# Tuning a minibinder against a Clostridium celatum repeat protein

The target was a tetratricopeptide repeat protein from Clostridium celatum. The site on it spanned several helices and their neighbouring loops, including an extended stretch near the C-terminus, and offered a mix of aromatic, aliphatic and charged side chains.

The target sequence: MLKSGDYYADVVANYTKAEEYYNLAKPFVSKTDEIYYKLAMLDVHQEKFEDAIVDLEEAINVNSENENYYRALGTIYFNENDNEKALEFIRKAFMVNENDVLTLNNAACYYMIVEEDVWRAYANIESAYDDMPKELDEKTKATIIDNYNKIKKVYDVVANDSGAVITVPTLELVY

The starting design, a 64-residue minibinder: MSSSDRGRRRVSMEQAVKVRVYDLRKRGLSEEEIRELARGLSPEEREIALDAIEELFHNPGSHI

Predicted starting complex, target first:
């Protein structure tokens, strides 16, 4: 049931079927936080963000020590223009795992976009770029690399011209 | 500058100074060398630089 849910989510992109199989699997797994996380990500793909928040809160209620759940909440709140909650959850994800390059990417995006804090943005995205695991999926790698290149361009201009005029680049947080 | 100057902003003095301090550390200058360079700044710029130096050299996990 769980493997079938993953197949429909990841290979077929049939989220209705994936959800059905995940709900069928839920009574048979001990790590129910992971099922709630999978359901939340299906909700994100379908832009059902209120449902995704509920599922992530259930995941956290079962297991409060997984940075993925806090990182996903941070991205949802950022996309809903709740900057205070976005930063709160980005920081909670970092506190759980200081080495999560996806959280570092999201922090960089937050500081560049919300605070125009060029040095914090560059410090965080440089760490994410330098420390990307080899097994990270190719889409997420490409996103981090693209954010890095854009932030680095801003950083380089500012580092070489104290009177620089910049434009905040278009950046992408990850889930 | 174009009439559609959306999102274009002059970098604040604070960010210009902080980025410069960060860049000097990346180039391998010591804390003492960067403090010496900061003495050549205006009083306002120097205050910002000293705060940045303290953060970068004595609070390395605080940039998030």
């Amino acid at each position: 049931m769980l493997k079938s849910g993953d197949y429909y989510a990841d290979v077929v992109a049939n989220y209705t079927k994936a959800e059905e199989y995940y709900n069928l699997a839920k009574p048979f797994v001990s790590k129910t936080d992971e099922i709630y996380y999978k359901l939340a990500m299906l909700d994100v793909h379908q832009e059902k963000f209120e449902d995704a928040i509920v599922d992530l809160e259930e995941a956290i209620n079962v297991n409060s020590e997984n940075e993925n759940y806090y990182r996903a909440l941070g991205t949802i709140y950022f996309n809903e223009n709740d900057n205070e909650k976005a930063l709160e959850f980005i920081r909670k994800a970092f506190m759980v795992n200081e080495n999560d390059v996806l959280t570092l990417n999201n922090a960089a995006c937050y500081y560049m976009i919300v605070e125009e804090d060029v040095w914090r943005a560059y410090a965080n995205i440089e760490s994410a770029y330098d420390d990307m695991p080899k097994e990270l999926d190719e889409k997420t790698k490409a996103t981090i690399i693209d954010n890095y290149n854009k932030i680095k361009k801003v950083y380089d201009v500012v580092a070489n011209d104290s009177g620089a005029v910049i434009t905040v680049p278009t950046l992408e947080l990850v889930y | 500058m174009s009439s559609s100057d959306r999102g274009r902003r002059r970098v604040s003095m604070e960010q210009a100074v902080k980025v410069r301090v960060y860049d000097l550390r990346k180039r391998g200058l010591s804390e003492e060398e960067i403090r010496e360079l900061a003495r050549g700044l205006s009083p306002e710029e120097r205050e910002i630089a000293l705060d940045a130096i303290e953060e970068l050299f004595h609070n390395p996990g605080s940039h998030i």

Every structure and binding outcome here was computed, and none was measured. Each round made a single substitution in the parent sequence, meaning the best design up to that point, and only an improvement was carried forward.

## The binder's end loops

In round 1, changing glycine 61 to asparagine raised the binder's predicted affinity for the target. Gly61, in the binder's C-terminal loop, had only grazed the target's Phe94, whereas Asn61 packed against it. The surroundings shifted too. The backbone of binder Ile64 gained a hydrogen bond to target Tyr111, binder Glu55 stopped packing against target Trp119, and binder His63 lost its backbone hydrogen bond to target Arg120 and its contact with Ala123.

Glycine is flexible and has no side chain to offer, so asparagine may have helped both by covering the aromatic ring and by steadying the tail. Asn61 became part of the parent sequence.

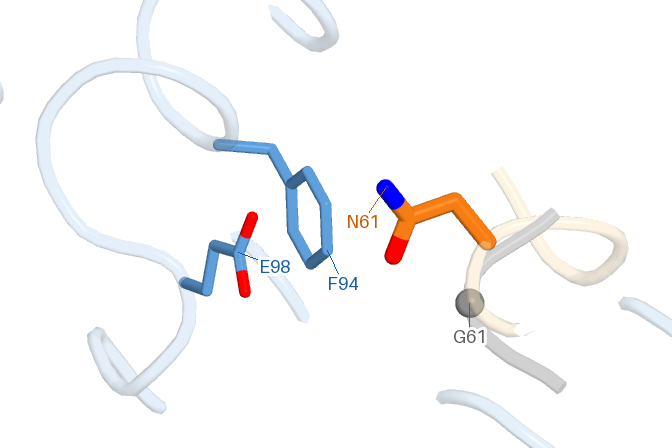
Glycine 61 to asparagine, with the old residue in gray, the new side chain in orange, and target residues Phe94 and Glu98 in blue. Each close-up shows one of several predicted models, with close polar atoms joined by dashes; the text follows the consensus of the predictions, so the two can differ.

With arginine 10 changed to lysine in round 2, the target was predicted to be engaged about as well as by the parent sequence. In the binder's N-terminal loop, Arg10 had hydrogen-bonded to the backbone of target Gly163, while Lys10 simply rested against that residue. The positive charge remained and the hydrogen bond appeared dispensable, but with nothing gained, Arg10 stayed.

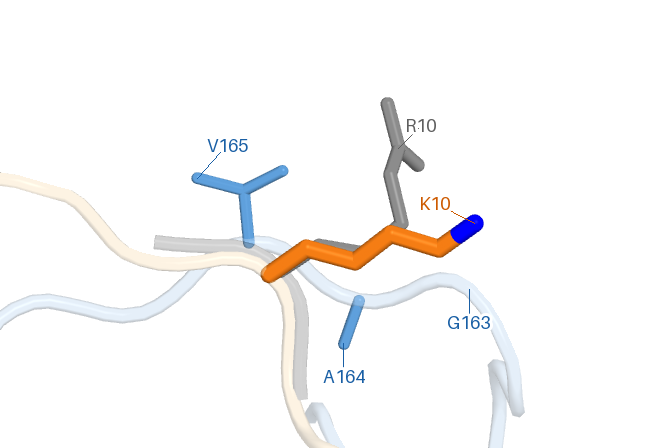
Arginine 10 to lysine, beside target Gly163, Ala164 and Val165.

## The first helix and the loop leading into it

Round 3 changed glutamine 15 to proline, and the predicted binding outlook was negative. From the binder's first helix, Gln15 had packed against and hydrogen-bonded to target Asp117, and also bonded to the backbone of Val118 and Trp119. Pro15 merely brushed target Glu116. Proline cannot donate hydrogen bonds and can distort a helix, and either property could have contributed. The substitution was dropped.

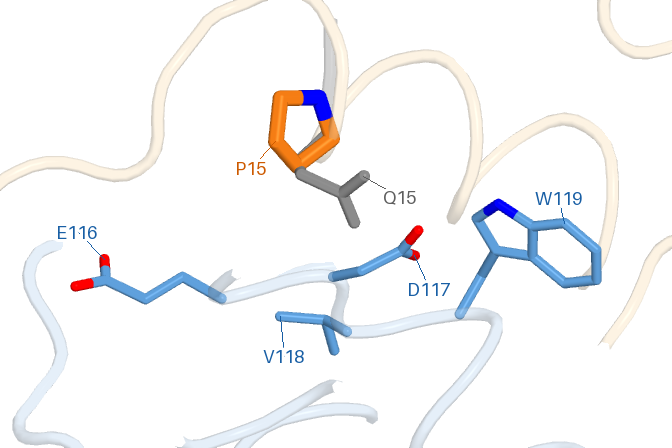
Glutamine 15 to proline, with target Glu116, Asp117, Val118 and Trp119.

As I read the prediction for round 4, lysine 26 to arginine was a non-event for binding. Both side chains reached from the first helix to lie against target Tyr122 and form a salt bridge with Glu126. Either long, positively charged residue seemed to suit this pairing of a ring and an acid. Lys26 was retained.

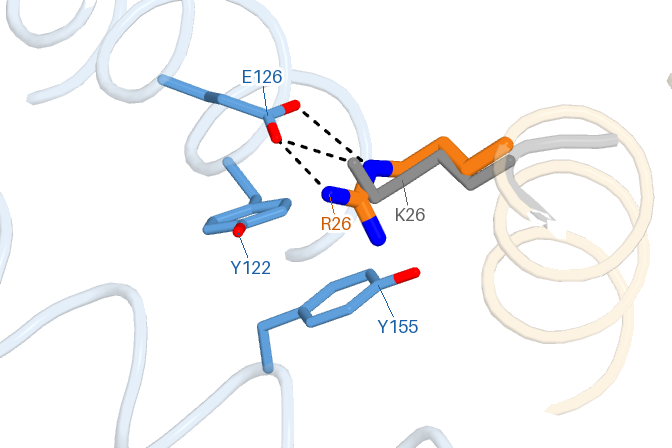
Lysine 26 to arginine, near target Tyr122, Glu126 and Tyr155.

In round 5, lysine 18 to alanine kept predicted binding steady. Lys18, also in the first helix, had leaned on target Trp119 while sitting close to the like charge of target Arg120. Alanine removed that charge but hardly reached the tryptophan. Lost packing and relieved repulsion may have cancelled out, or neither mattered much. The parent sequence kept its lysine.

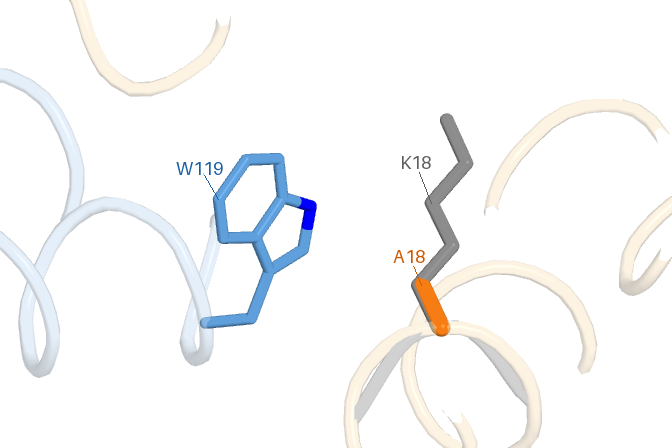
Lysine 18 to alanine, next to target Trp119.

Round 6 changed glutamine 15 to asparagine on the binder: computed binding was flat against the parent sequence. The shorter amide gave up glutamine's contacts with target Asp117 and Trp119, but it hydrogen-bonded to the backbone of Glu116 and Val118 and packed against Val118. Set beside the proline result, this suggested that reaching the target's backbone with an amide mattered more than the exact partners. Gln15 stayed.

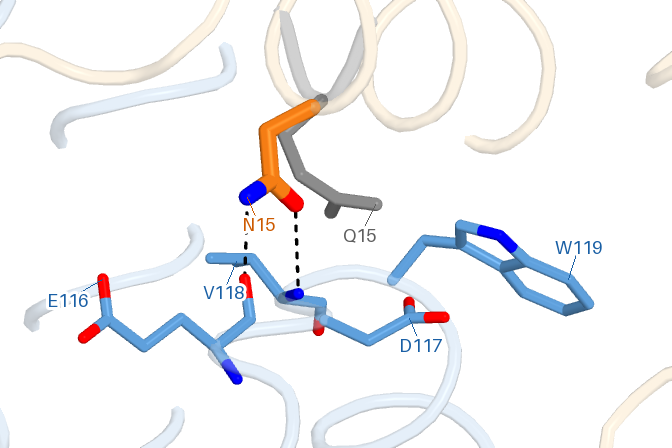
Glutamine 15 to asparagine, alongside target residues Glu116 through Trp119.

Introducing an arginine 9 to glutamine substitution in round 7 preserved the binder's predicted affinity. Arg9, in the N-terminal loop, had packed against target Glu116 and formed a salt bridge with it. Gln9 made a hydrogen bond there instead, and the backbone-to-backbone bond with target Ile166 survived. A neutral polar side chain apparently sufficed, though it was not adopted.

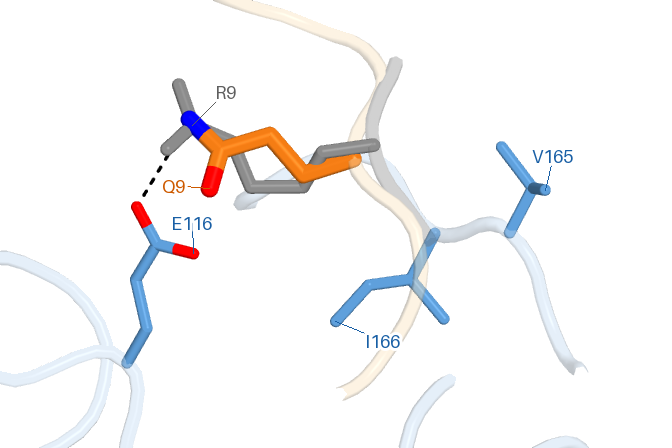
Arginine 9 to glutamine, with target Glu116, Val165 and Ile166.

With tyrosine 22 changed to phenylalanine in round 8, the modelled binder held the target about as well as the parent sequence did. Both rings nestled from the first helix against target Trp119, Tyr122, Ala123 and Tyr155. The starting design's hydrogen bond from Tyr22 to target Glu126 was already absent in the parent sequence, which fitted the idea that the ring mattered more than the hydroxyl. Tyr22 remained.

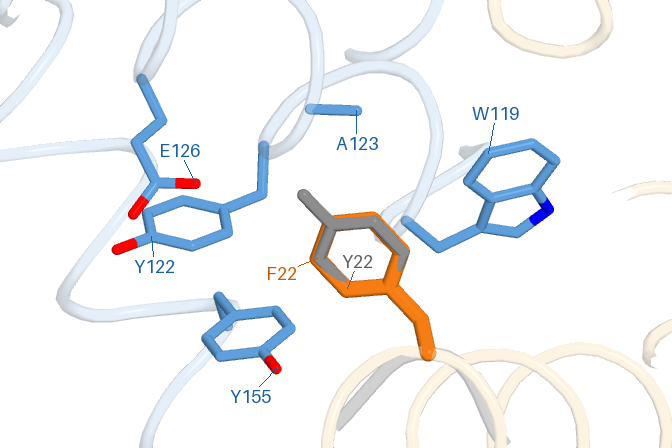
Tyrosine 22 to phenylalanine, among target Trp119, Tyr122, Ala123, Glu126 and Tyr155.

## The C-terminal tip and other loop positions

For isoleucine 64 to glutamate, in round 9, the predicted binding outlook was strongly negative. Ile64, at the binder's C-terminus, had packed against target Phe94 while its backbone hydrogen-bonded to Arg91 and Tyr111. Glu64 still touched Phe94, but those hydrogen bonds vanished, as did the packing of binder Asn61 on the same ring. Binder Lys18 was no longer close to target Arg120, which evidently did not compensate.

A likely reading was that a carboxylate, which is costly to remove from water, suited this hydrophobic patch poorly and unsettled the tail. Ile64 was kept.

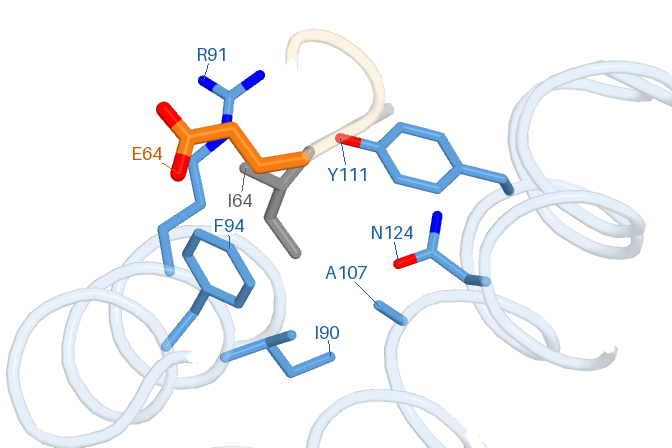
Isoleucine 64 to glutamate, with target Ile90, Arg91, Phe94, Ala107, Tyr111 and Asn124.

To my eye, leucine 29 to valine in round 10 made no real difference to predicted binding. This position lay in the loop after the binder's first helix, and neither side chain made lasting contact with the target. The smaller residue presumably had no interaction to alter, and the parent sequence was unchanged.

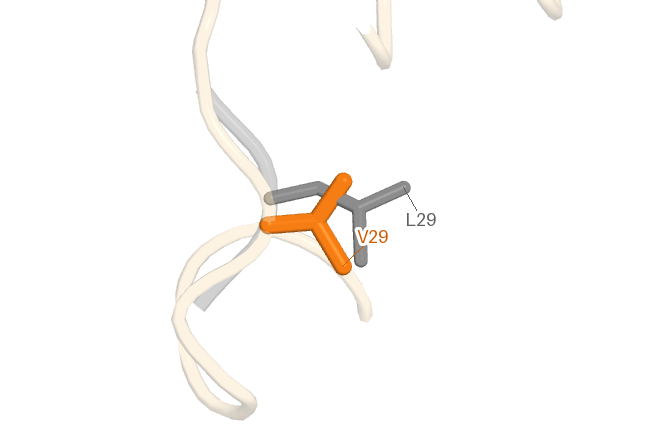
Leucine 29 to valine, with no target residue near enough to be shown.

In round 11, aspartate 5 to glutamate held computed binding level. The substitution lengthened an acidic side chain in the binder's N-terminal loop, but neither version settled against the target, so the extra reach seemed to offer nothing. Asp5 stayed.

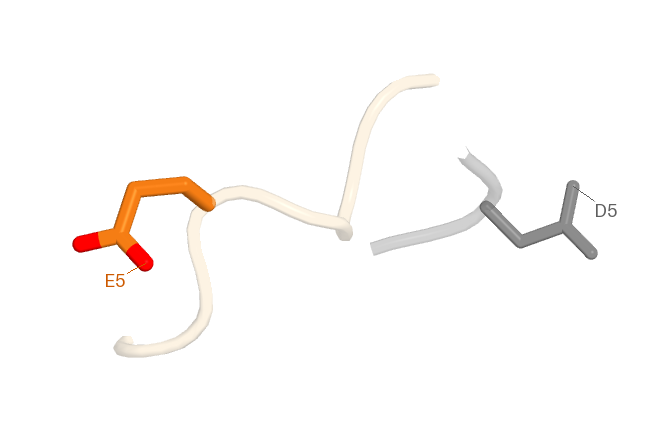
Aspartate 5 to glutamate, with the old binder overlaid on the new pose and no target residue close enough to draw.

## The helical faces

Round 12 changed aspartate 23 to arginine on the binder: predicted binding was down relative to the parent sequence. Asp23, in the first helix, had hydrogen-bonded to target Tyr155 and packed against both Tyr155 and Ala159. Arg23 kept the Ala159 packing and bonded to that residue's backbone and to Asn160, but it let go of Tyr155. Nearby, binder Arg20 gained contact with target Ser162, while binder Lys26 lost its packing on target Tyr122.

The new contacts apparently did not make up for the old. A short carboxylate is a good acceptor for a tyrosine hydroxyl, and a bulky positive residue one turn from Lys26 may also have pushed that lysine aside. Asp23 was retained.

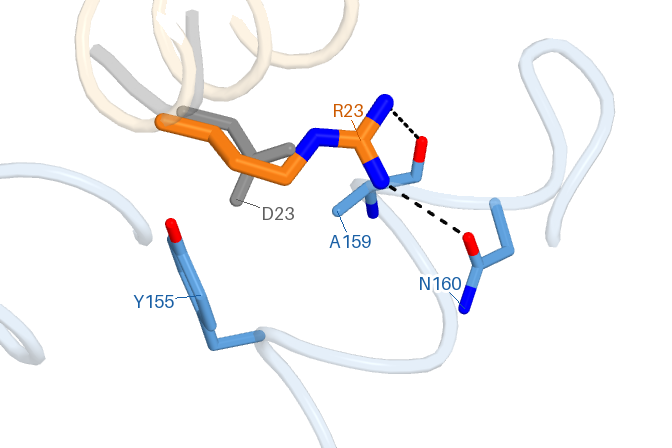
Aspartate 23 to arginine, near target Tyr155, Ala159 and Asn160.

Changing arginine 20 to alanine in round 13 left the binder's expected affinity about where it was. Although it sat in the first helix, Arg20 had only skimmed target Ala159, and Ala20 made no consistent contact. The long side chain seemed to contribute little, but removing it brought no advantage, so it stayed.

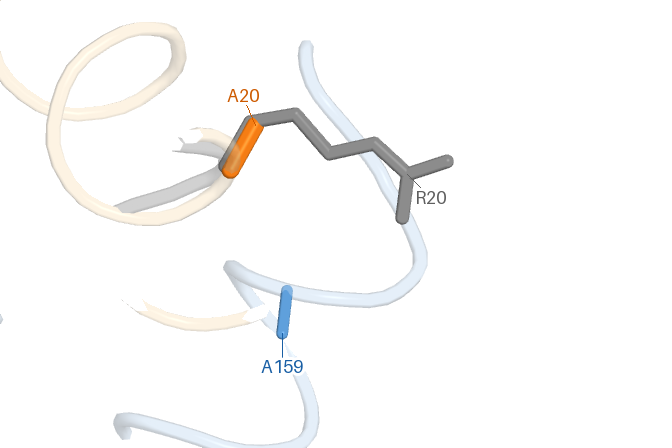
Arginine 20 to alanine, beside target Ala159.

With alanine 52 changed to methionine in round 14, the target was predicted to be engaged better than by the parent sequence. Ala52, in the binder's third helix, had made no stable contact, whereas Met52 reached target Trp119 and packed against it. Binder Gln15 lost its hydrogen bonds to target Asp117 and the Trp119 backbone.

Methionine is long, flexible and nonpolar, well suited to lying along a broad indole ring. Covering more of the tryptophan probably outweighed the lost polar contacts. Met52 joined Asn61 in the parent sequence.

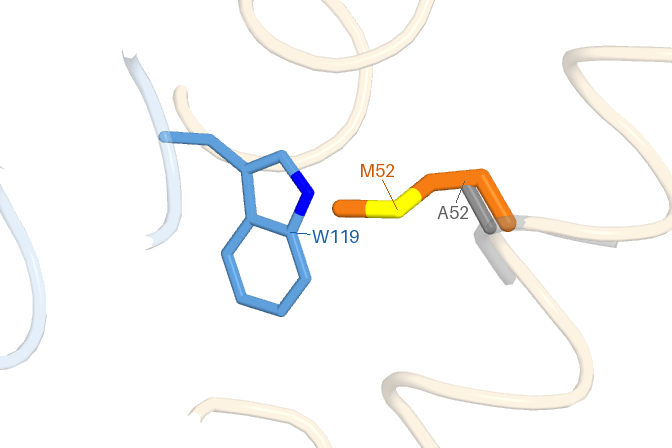
Alanine 52 to methionine, next to target Trp119.

## Along the target's C-terminal stretch

Round 15 changed arginine 9 to lysine, and the modelled binding outlook was neutral. Lys9 reproduced the loop's packing and salt bridge with target Glu116 and its backbone bond with Ile166, while binder Gln15 regained a hydrogen bond to the backbone of target Trp119. Lysine and glutamine had each matched arginine, suggesting that the shared backbone pairing counted for more than the choice of polar side chain. Arg9 was kept.

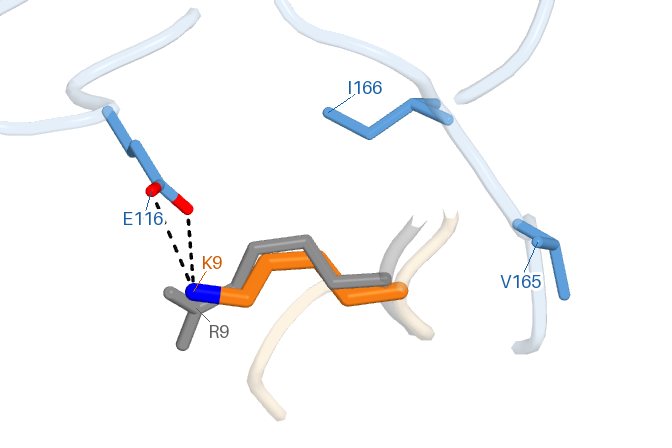
Arginine 9 to lysine, with target Glu116, Val165 and Ile166.

The way I saw it, arginine 8 to threonine in round 16 was neither a gain nor a loss for predicted binding. In the same binder loop, Arg8 had rested against target Val165, whereas Thr8 hydrogen-bonded to target Thr167. This looked like an even trade of packing for a polar contact, and it was not carried forward.

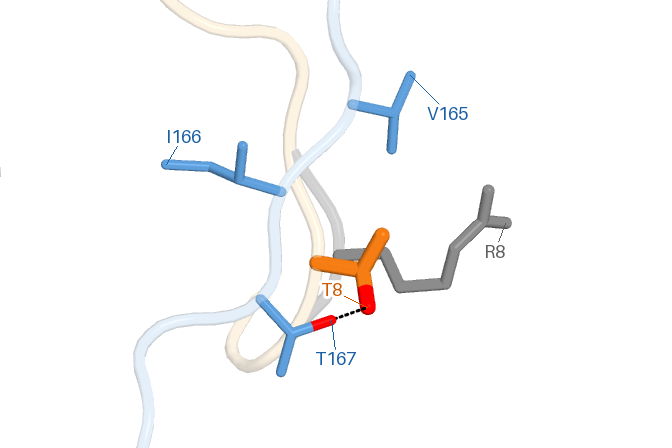
Arginine 8 to threonine, beside target Val165, Ile166 and Thr167.

## The interface as a whole

The best design carried two substitutions, glycine 61 to asparagine and alanine 52 to methionine. It was predicted to bind far better than the starting design, and its interface was modelled with confidence.

Its sequence: MSSSDRGRRRVSMEQAVKVRVYDLRKRGLSEEEIRELARGLSPEEREIALDMIEELFHNPNSHI

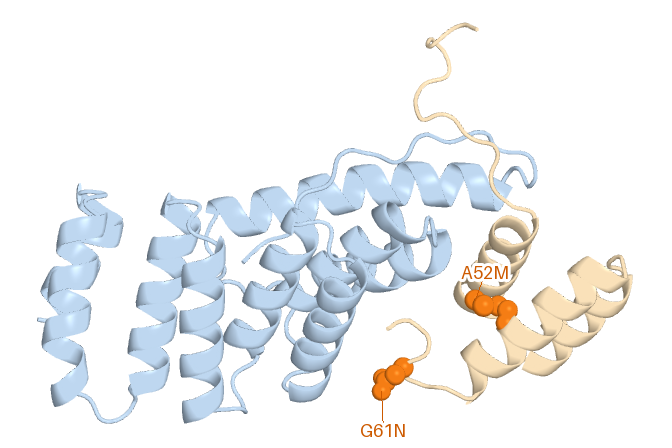
The whole final complex, with the target in pale blue, the binder in pale orange, and the changed side chains, Met52 and Asn61, as orange spheres.

The predictions favored covering the target's aromatic residues Trp119 and Phe94, since each improvement added packing on one of them. Around Trp119, that meant a long nonpolar side chain at binder position 52 and an aromatic ring at 22. Binder Val19 and Leu56 also packed there, though neither was varied. At Phe94, the favored tail had asparagine rather than glycine at 61 and a hydrophobic isoleucine at 64.

Among the polar positions, the predictions favored an amide at binder position 15 to meet the target's backbone around Val118, and aspartate at 23 facing target Tyr155. Either lysine or arginine served at 26, opposite target Glu126. Position 9 accepted each polar residue tried while keeping its backbone paired with target Ile166, and positions 5, 8, 10, 18, 20 and 29 tolerated the single alternatives tested. The choices to avoid, on these predictions, were proline at 15, arginine at 23 and, above all, glutamate at 64.